# Tuning a minibinder against Replication initiator A N-terminal domain-containing protein

The target is the Replication initiator A N-terminal domain-containing protein from Bacillota.

Target sequence: MKTFCKLTTQSPAASYVPLPRFLLQDEALRGISNDAKVLYALLLDRASISRQNGYVEPDGTIRLYFTLEQAQTKLHRSRQSATRIFRELEYSDLII

Starting binder: PDEYEIFVDEETVEEVFDNPENAYFIVSEYIKKSKELGESISQEELEELLEGYEEKFKEEGLID

The predicted pose of the binder on its target:
């Protein structure tokens, strides 16, 4: 049984989302904000649902849609901040 | 016009969700603390927060 499955069933009101350790360990990623690292974790969490359902693109990526409003709500940030955070992820090559 | 079409690497998703040792398991406390302060915390503070929660979850039997 995966440890993550136990965690995700404990508290639906708390966002128990995996944050990859490499986001904090990779020197190339030290320049992006913690908000960007957290948003990326939220995107991976969304993508895990699509992966579980078998929705993987032929090139080995998972396509998902995420709005600025969703990012603002999840991160408790302004629209301007959410826009900047998405730009950080694009420049870091964590998302395509 | 504010919807992002995003592609993430399936291999990264697999590594994180199939290998719990590759990830911390709680980001909501970062969001809560960052909201309370009105600003982002340092990476060192984020690491301490996440490690503290990982230890708490181990003690509670929620993870390894």
């Amino acid at each position: 049984m995966k440890t993550f499955c136990k965690l995700t069933t404990q508290s639906p009101a708390a966002s128990y989302v995996p944050l990859p350790r490499f986001l904090l360990q990779d020197e190339a990623l030290r320049g992006i904000s913690n908000d960007a690292k957290v948003l990326y974790a939220l995107l991976l969490d969304r993508a895990s649902i699509s992966r579980q359902n078998g929705y993987v693109e032929p090139d080995g990526t998972i396509r998902l849609y995420f709005t600025l409003e969703q990012a603002q709500t999840k991160l408790h940030r302004s629209r301007q901040s959410a826009t900047r955070i998405f730009r950080e992820l694009e420049y870091s090559d964590l998302i395509i | 016009p504010d919807e992002y079409e995003i592609f993430v690497d399936e291999e990264t998703v697999e590594e994180v969700f199939d290998n719990p040792e590759n990830a911390y398991f709680i980001v909501s406390e970062y969001i809560k603390k960052s909201k309370e302060l009105g600003e982002s915390i340092s990476q060192e503070e984020l690491e301490e927060l996440l490690e503290g929660y990982e230890e708490k979850f181990k003690e509670e039997g929620l993870i390894d």

Every structure and binding outcome described here is a computational prediction, not a measurement.

## Strand 1 and helix 2

The first mutant, Y4V/I6W, alters the binder's strand 1, where Y4 lies against target L68 and F86, and I6 against target L43, L64, F86 and I95. Predicted binding is essentially unchanged, so the starting design remains the baseline. Both positions keep their backbone hydrogen bonds, and W6 reaches target F66, E90 and I96, perhaps offsetting the packing that V4 gives up.

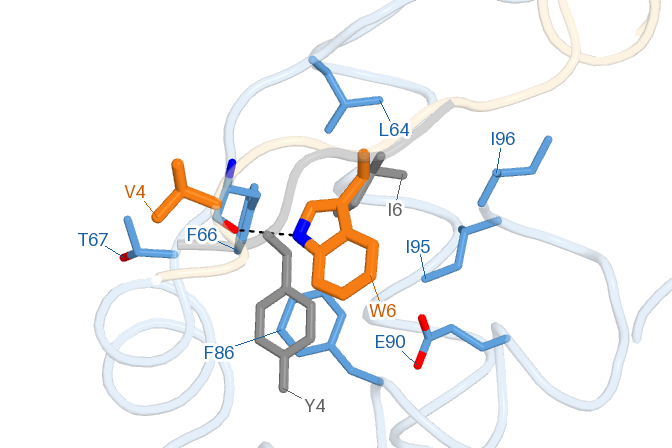
Y4V/I6W near target L64, F66 and F86, with old side chains gray, new ones orange and target residues blue. In every panel, a dashed line is a polar contact in that particular model; the text follows the consensus of the predictions, so the two can differ.

Next comes Y30A/I31V/L50D. In helix 2, Y30 hydrogen-bonds to target D35 and rests on N34 and V38, while I31 also meets target V38. L50, in helix 3, grazes target L19 and L24. The mutant has weaker predicted binding. A30 and D50 make no lasting contact and V31 very little, suggesting lost packing, though no single swap can be blamed.

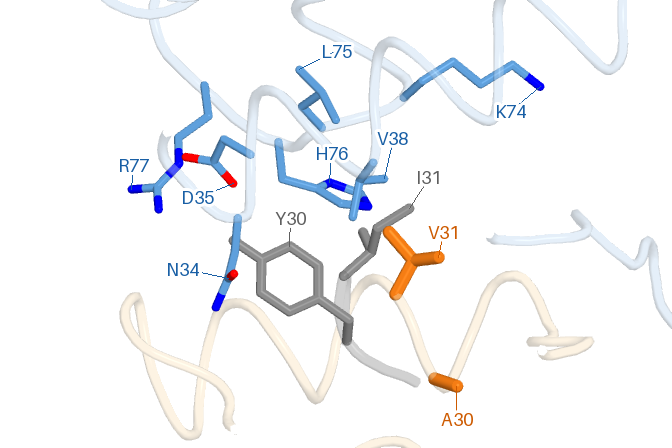
Y30A/I31V beside target N34, D35, V38 and K74.

Y30R replaces only the tyrosine that contacts target N34, D35 and V38. Predicted binding is weaker. Arginine might be expected to pair with target D35, yet it finds no stable partner. The site probably prefers a ring that packs while presenting a hydroxyl.

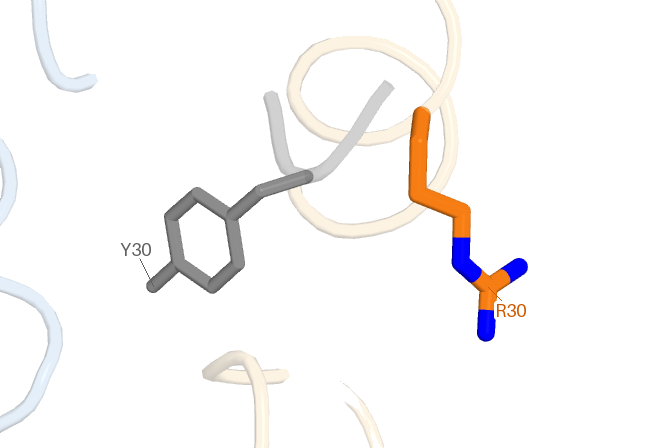
Y30R, with the old binder overlaid on the new pose.

## The central loop and helices 1 and 3

E21S changes a loop residue whose backbone hydrogen-bonds to target R21. Predicted binding holds level. Serine keeps that bond, so the glutamate side chain appears dispensable.

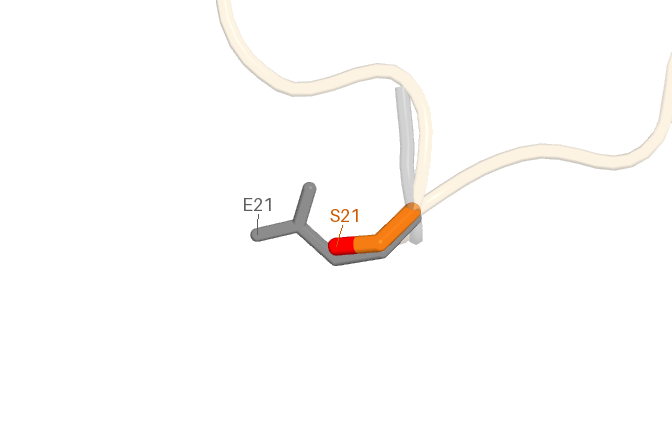
E21S in the binder's loop.

In helix 3, E47W replaces a glutamate lying against target L24. Predicted binding is stronger, and this mutant becomes the baseline. W47 itself has no persistent target contact, but binder L46 now meets target L24, and binder S28 and Q43 gain hydrogen bonds to target S15 and N34. Other contacts disappear, so any benefit is presumably indirect.

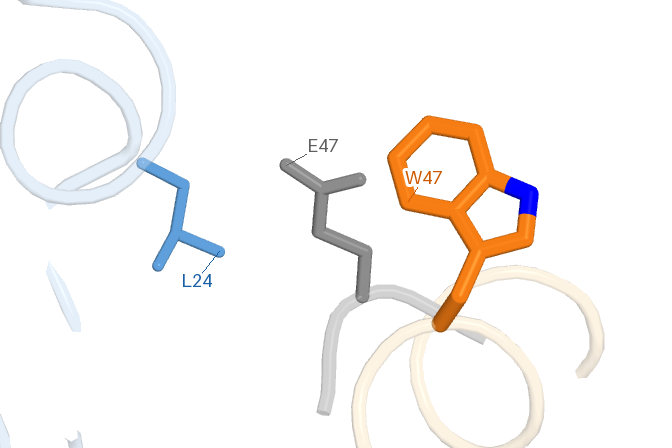
E47W beside target L24.

T12I alters a helix 1 residue nestled against target F22 and L44. It makes little difference to predicted binding and is not kept. Isoleucine touches the same pair, suggesting that either branched side chain suffices.

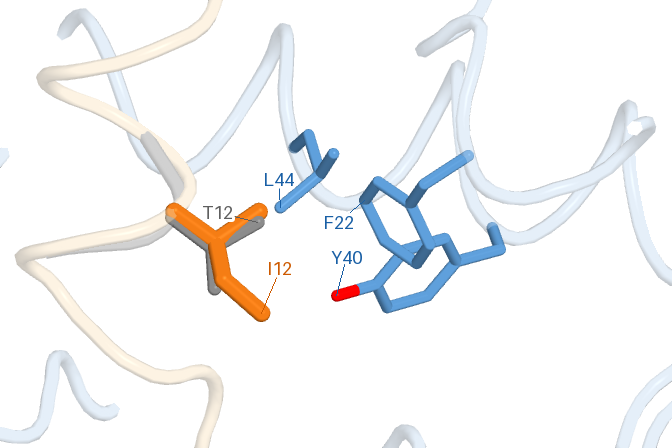
T12I among target F22, Y40 and L44.

## Strand 1 and the outer loops

F7I/D9S/E14K spans strand 1 and helix 1. F7 contacts target E57, T61 and R63, D9 brushes target G60, and E14 forms a salt bridge with target R51. Stronger predicted binding brings all three swaps into the baseline. I7 keeps its backbone bond to target I96 and packs there too, S9 stays peripheral, and K14 touches target R51 without the bridge. Better strand packing or reduced negative charge may help, but the effects cannot be separated.

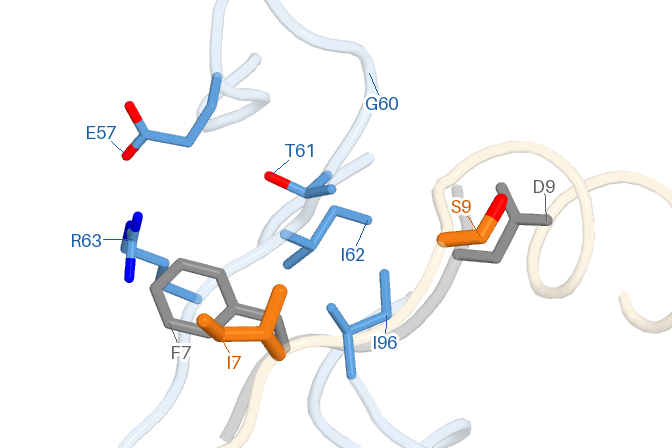
F7I/D9S near target G60, T61, R63 and I96.

Near the binder's C-terminus, L62I changes a loop residue touching target T3 and L7. Predicted binding is about the same, and the baseline keeps leucine. I62 only skims target F4 and Y16, so close packing here seems unimportant.

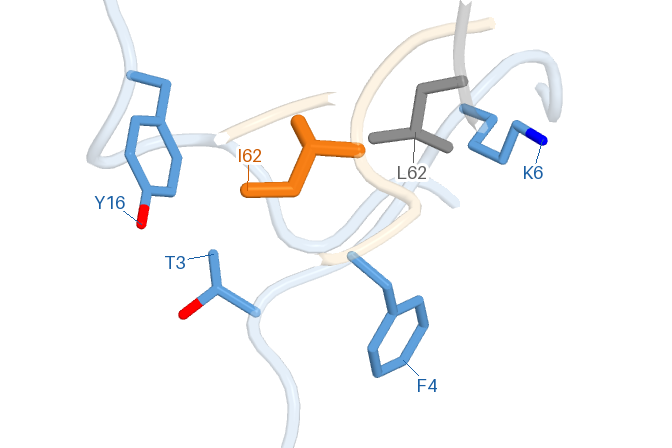
L62I near target T3, F4 and Y16, with the old binder overlaid on the new pose.

S28E/S40E replaces two serines: S28 in helix 2 scarcely reaches target Y16, and S40 in the following loop hydrogen-bonds to target D35. The pair gives stronger predicted binding and joins the baseline. E28 lies against target Y16 and V17 and bonds to the V17 backbone, while E40 bonds to the backbone of target N34 and D35. Binder F25 also gains target P12 and A13. Together these gains plausibly outweigh repulsion between binder E40 and target D35.

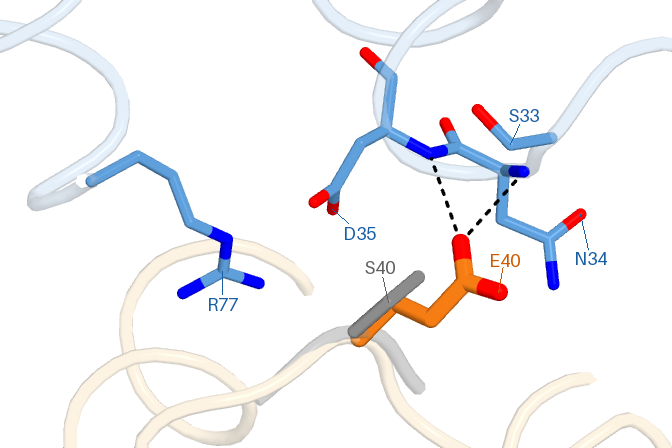
S40E beside target S33, N34, D35 and R77.

In P1I/Y4W/E39R, the terminal P1 lightly touches target L68, strand residue Y4 covers target L68, F86 and E90, and the loop backbone at E39 bonds to target R77. Predicted binding comes out weaker. R39 preserves its bond, but neither I1 nor W4 holds target L68. That loss may contribute, although no swap is tested alone.

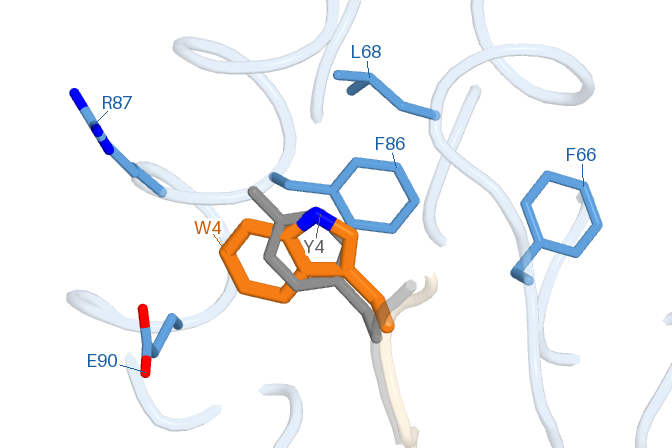
Y4W among target F66, L68, F86 and E90.

## Along helix 2

V27F exchanges a valine seated on target V17 and L19. Predicted binding is much weaker. F27 contacts target Y16 instead, and binder P20 and F25 lose their hold on target P12. The ring probably cannot fit the valine's site and displaces the neighboring loop.

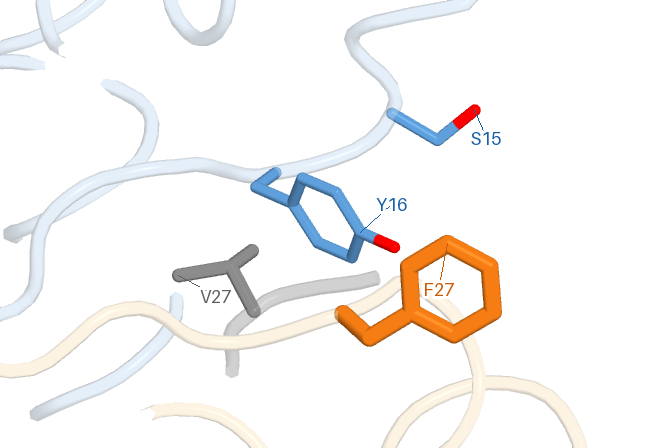
V27F near target S15 and Y16, with the old binder overlaid on the new pose.

K35G removes a side chain that leans on target H76. The result is stronger predicted binding and a new baseline. G35 makes only faint contact, but the backbone of binder S34 now bonds to target R77, and binder E40 bonds to target S33. Glycine usually destabilizes helices, yet here it may let its neighbors settle closer.

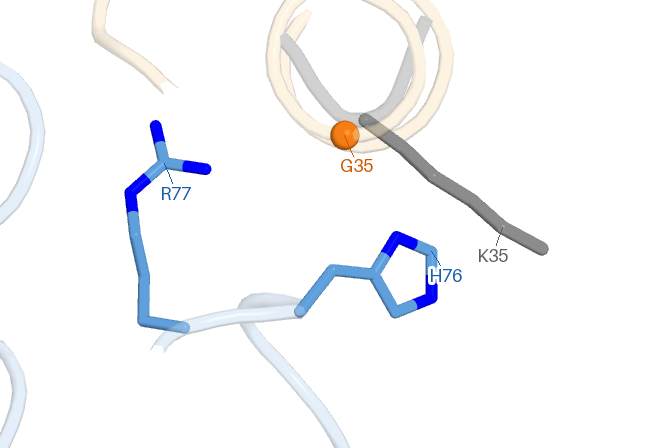
K35G beside target H76 and R77.

## Strand 1 and the central loop

I7F/F25E restores phenylalanine where I7 touches target T61 and I96, and replaces a loop ring spread over target P12, A13, Y16, V17 and P18. Predicted binding becomes far weaker. F7 regains target E57 and R63, whereas E25 merely grazes target V17. Placing a charge on this largely nonpolar patch is the likelier cause, though the swaps are not separated.

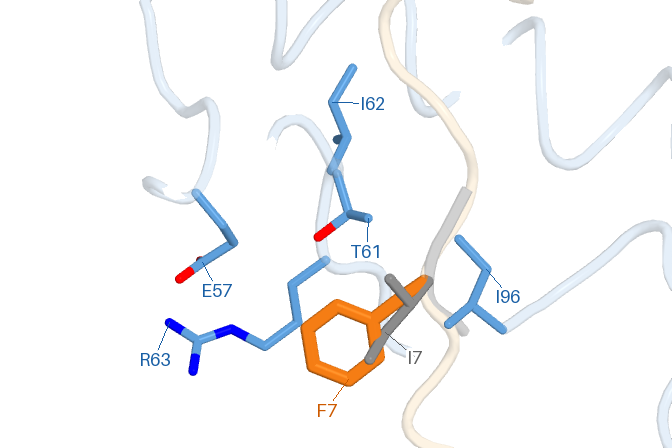
I7F near target E57, T61, R63 and I96.

I6Y changes the strand residue tucked against target L43, L64 and I95. This mutant shows much weaker predicted binding. Y6 keeps the backbone pairing but trades packing on target L43 and L64 for F86, which binder Y4 loses. Size alone is an unlikely explanation, since tryptophan is tolerated alongside Y4V. Competition with Y4, or a poorly accommodated hydroxyl, could account for both results.

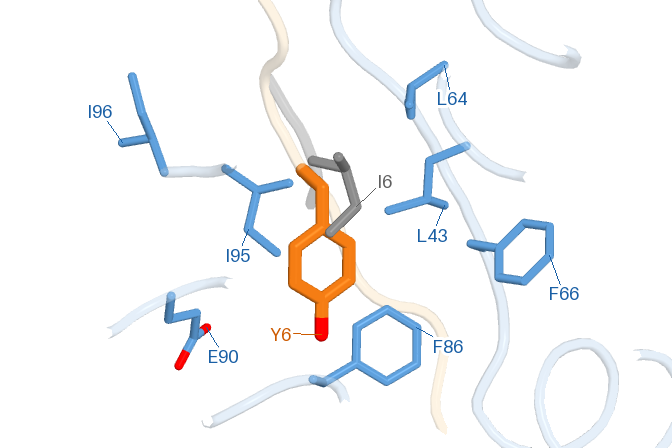
I6Y among target L43, L64, F86 and I95.

F17Y/A23G/E28S covers the central loop and its flanking helices. F17 contacts target A13, P18, L44, D45 and S48, A23 sits on target P18, and E28 engages target Y16 and V17. Predicted binding is weaker than the baseline's. Y17 adds a bond to the backbone of target D45, but G23 and S28 hardly touch the target. Their lost packing may matter, although the individual costs are unknown.

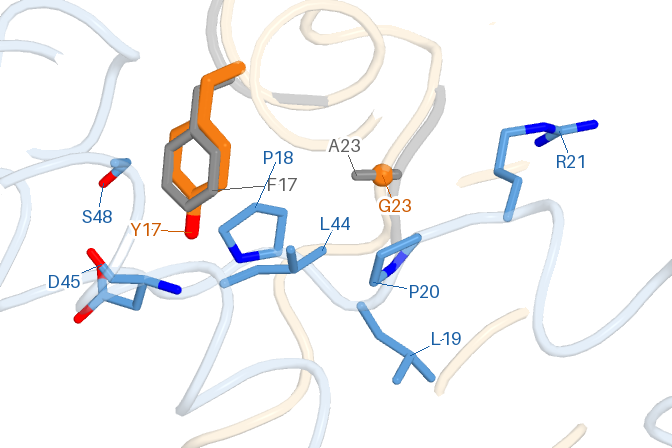
F17Y/A23G near target P18, R21, L44 and D45.

E3L replaces a strand glutamate lying across target Y65 and T67. Predicted binding scarcely moves, and the baseline stands. L3 retains only target Y65, suggesting that extra hydrophobicity offers little here.

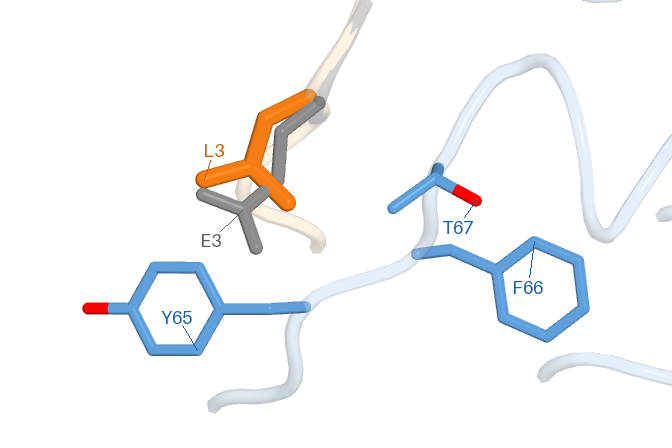
E3L beside target Y65, F66 and T67.

## The whole interface

The best design carries F7I/D9S/E14K/S28E/K35G/S40E/E47W, and its predicted binding is far stronger than that of the starting binder.

Final binder: PDEYEIIVSEETVKEVFDNPENAYFIVEEYIKKSGELGEEISQEELWELLEGYEEKFKEEGLID

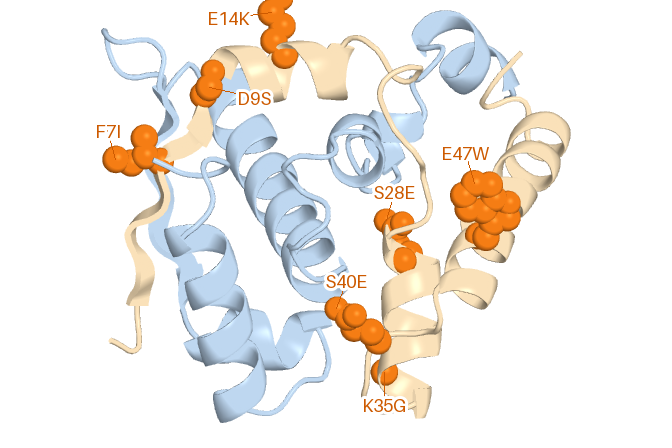
The final complex, with the target pale blue, the binder pale orange and side chains that differ from the start as orange spheres.

The predictions favor a binder strand that pairs through positions 4, 6 and 8 with the backbone of target F66, L64 and I62, with isoleucine at 6 beside Y4. In helix 1, F17 covers target P18 and L44, while E10 and D18 form salt bridges with target R51. Further along, the favored side chains are an aromatic at 25 for the patch around target Y16, a compact valine at 27, and tyrosine at 30 for target D35 and V38.

The predictions also favor glycine at 35, tryptophan at 47, and two sets supported only as groups: E28 with E40, and I7 with S9 and K14. Binder positions 3, 12, 21 and 62 tolerate the swaps tried. The models argue against tyrosine at 6, a bulky ring at 27, removing the ring at 30 and, with less certainty, a charge at 25.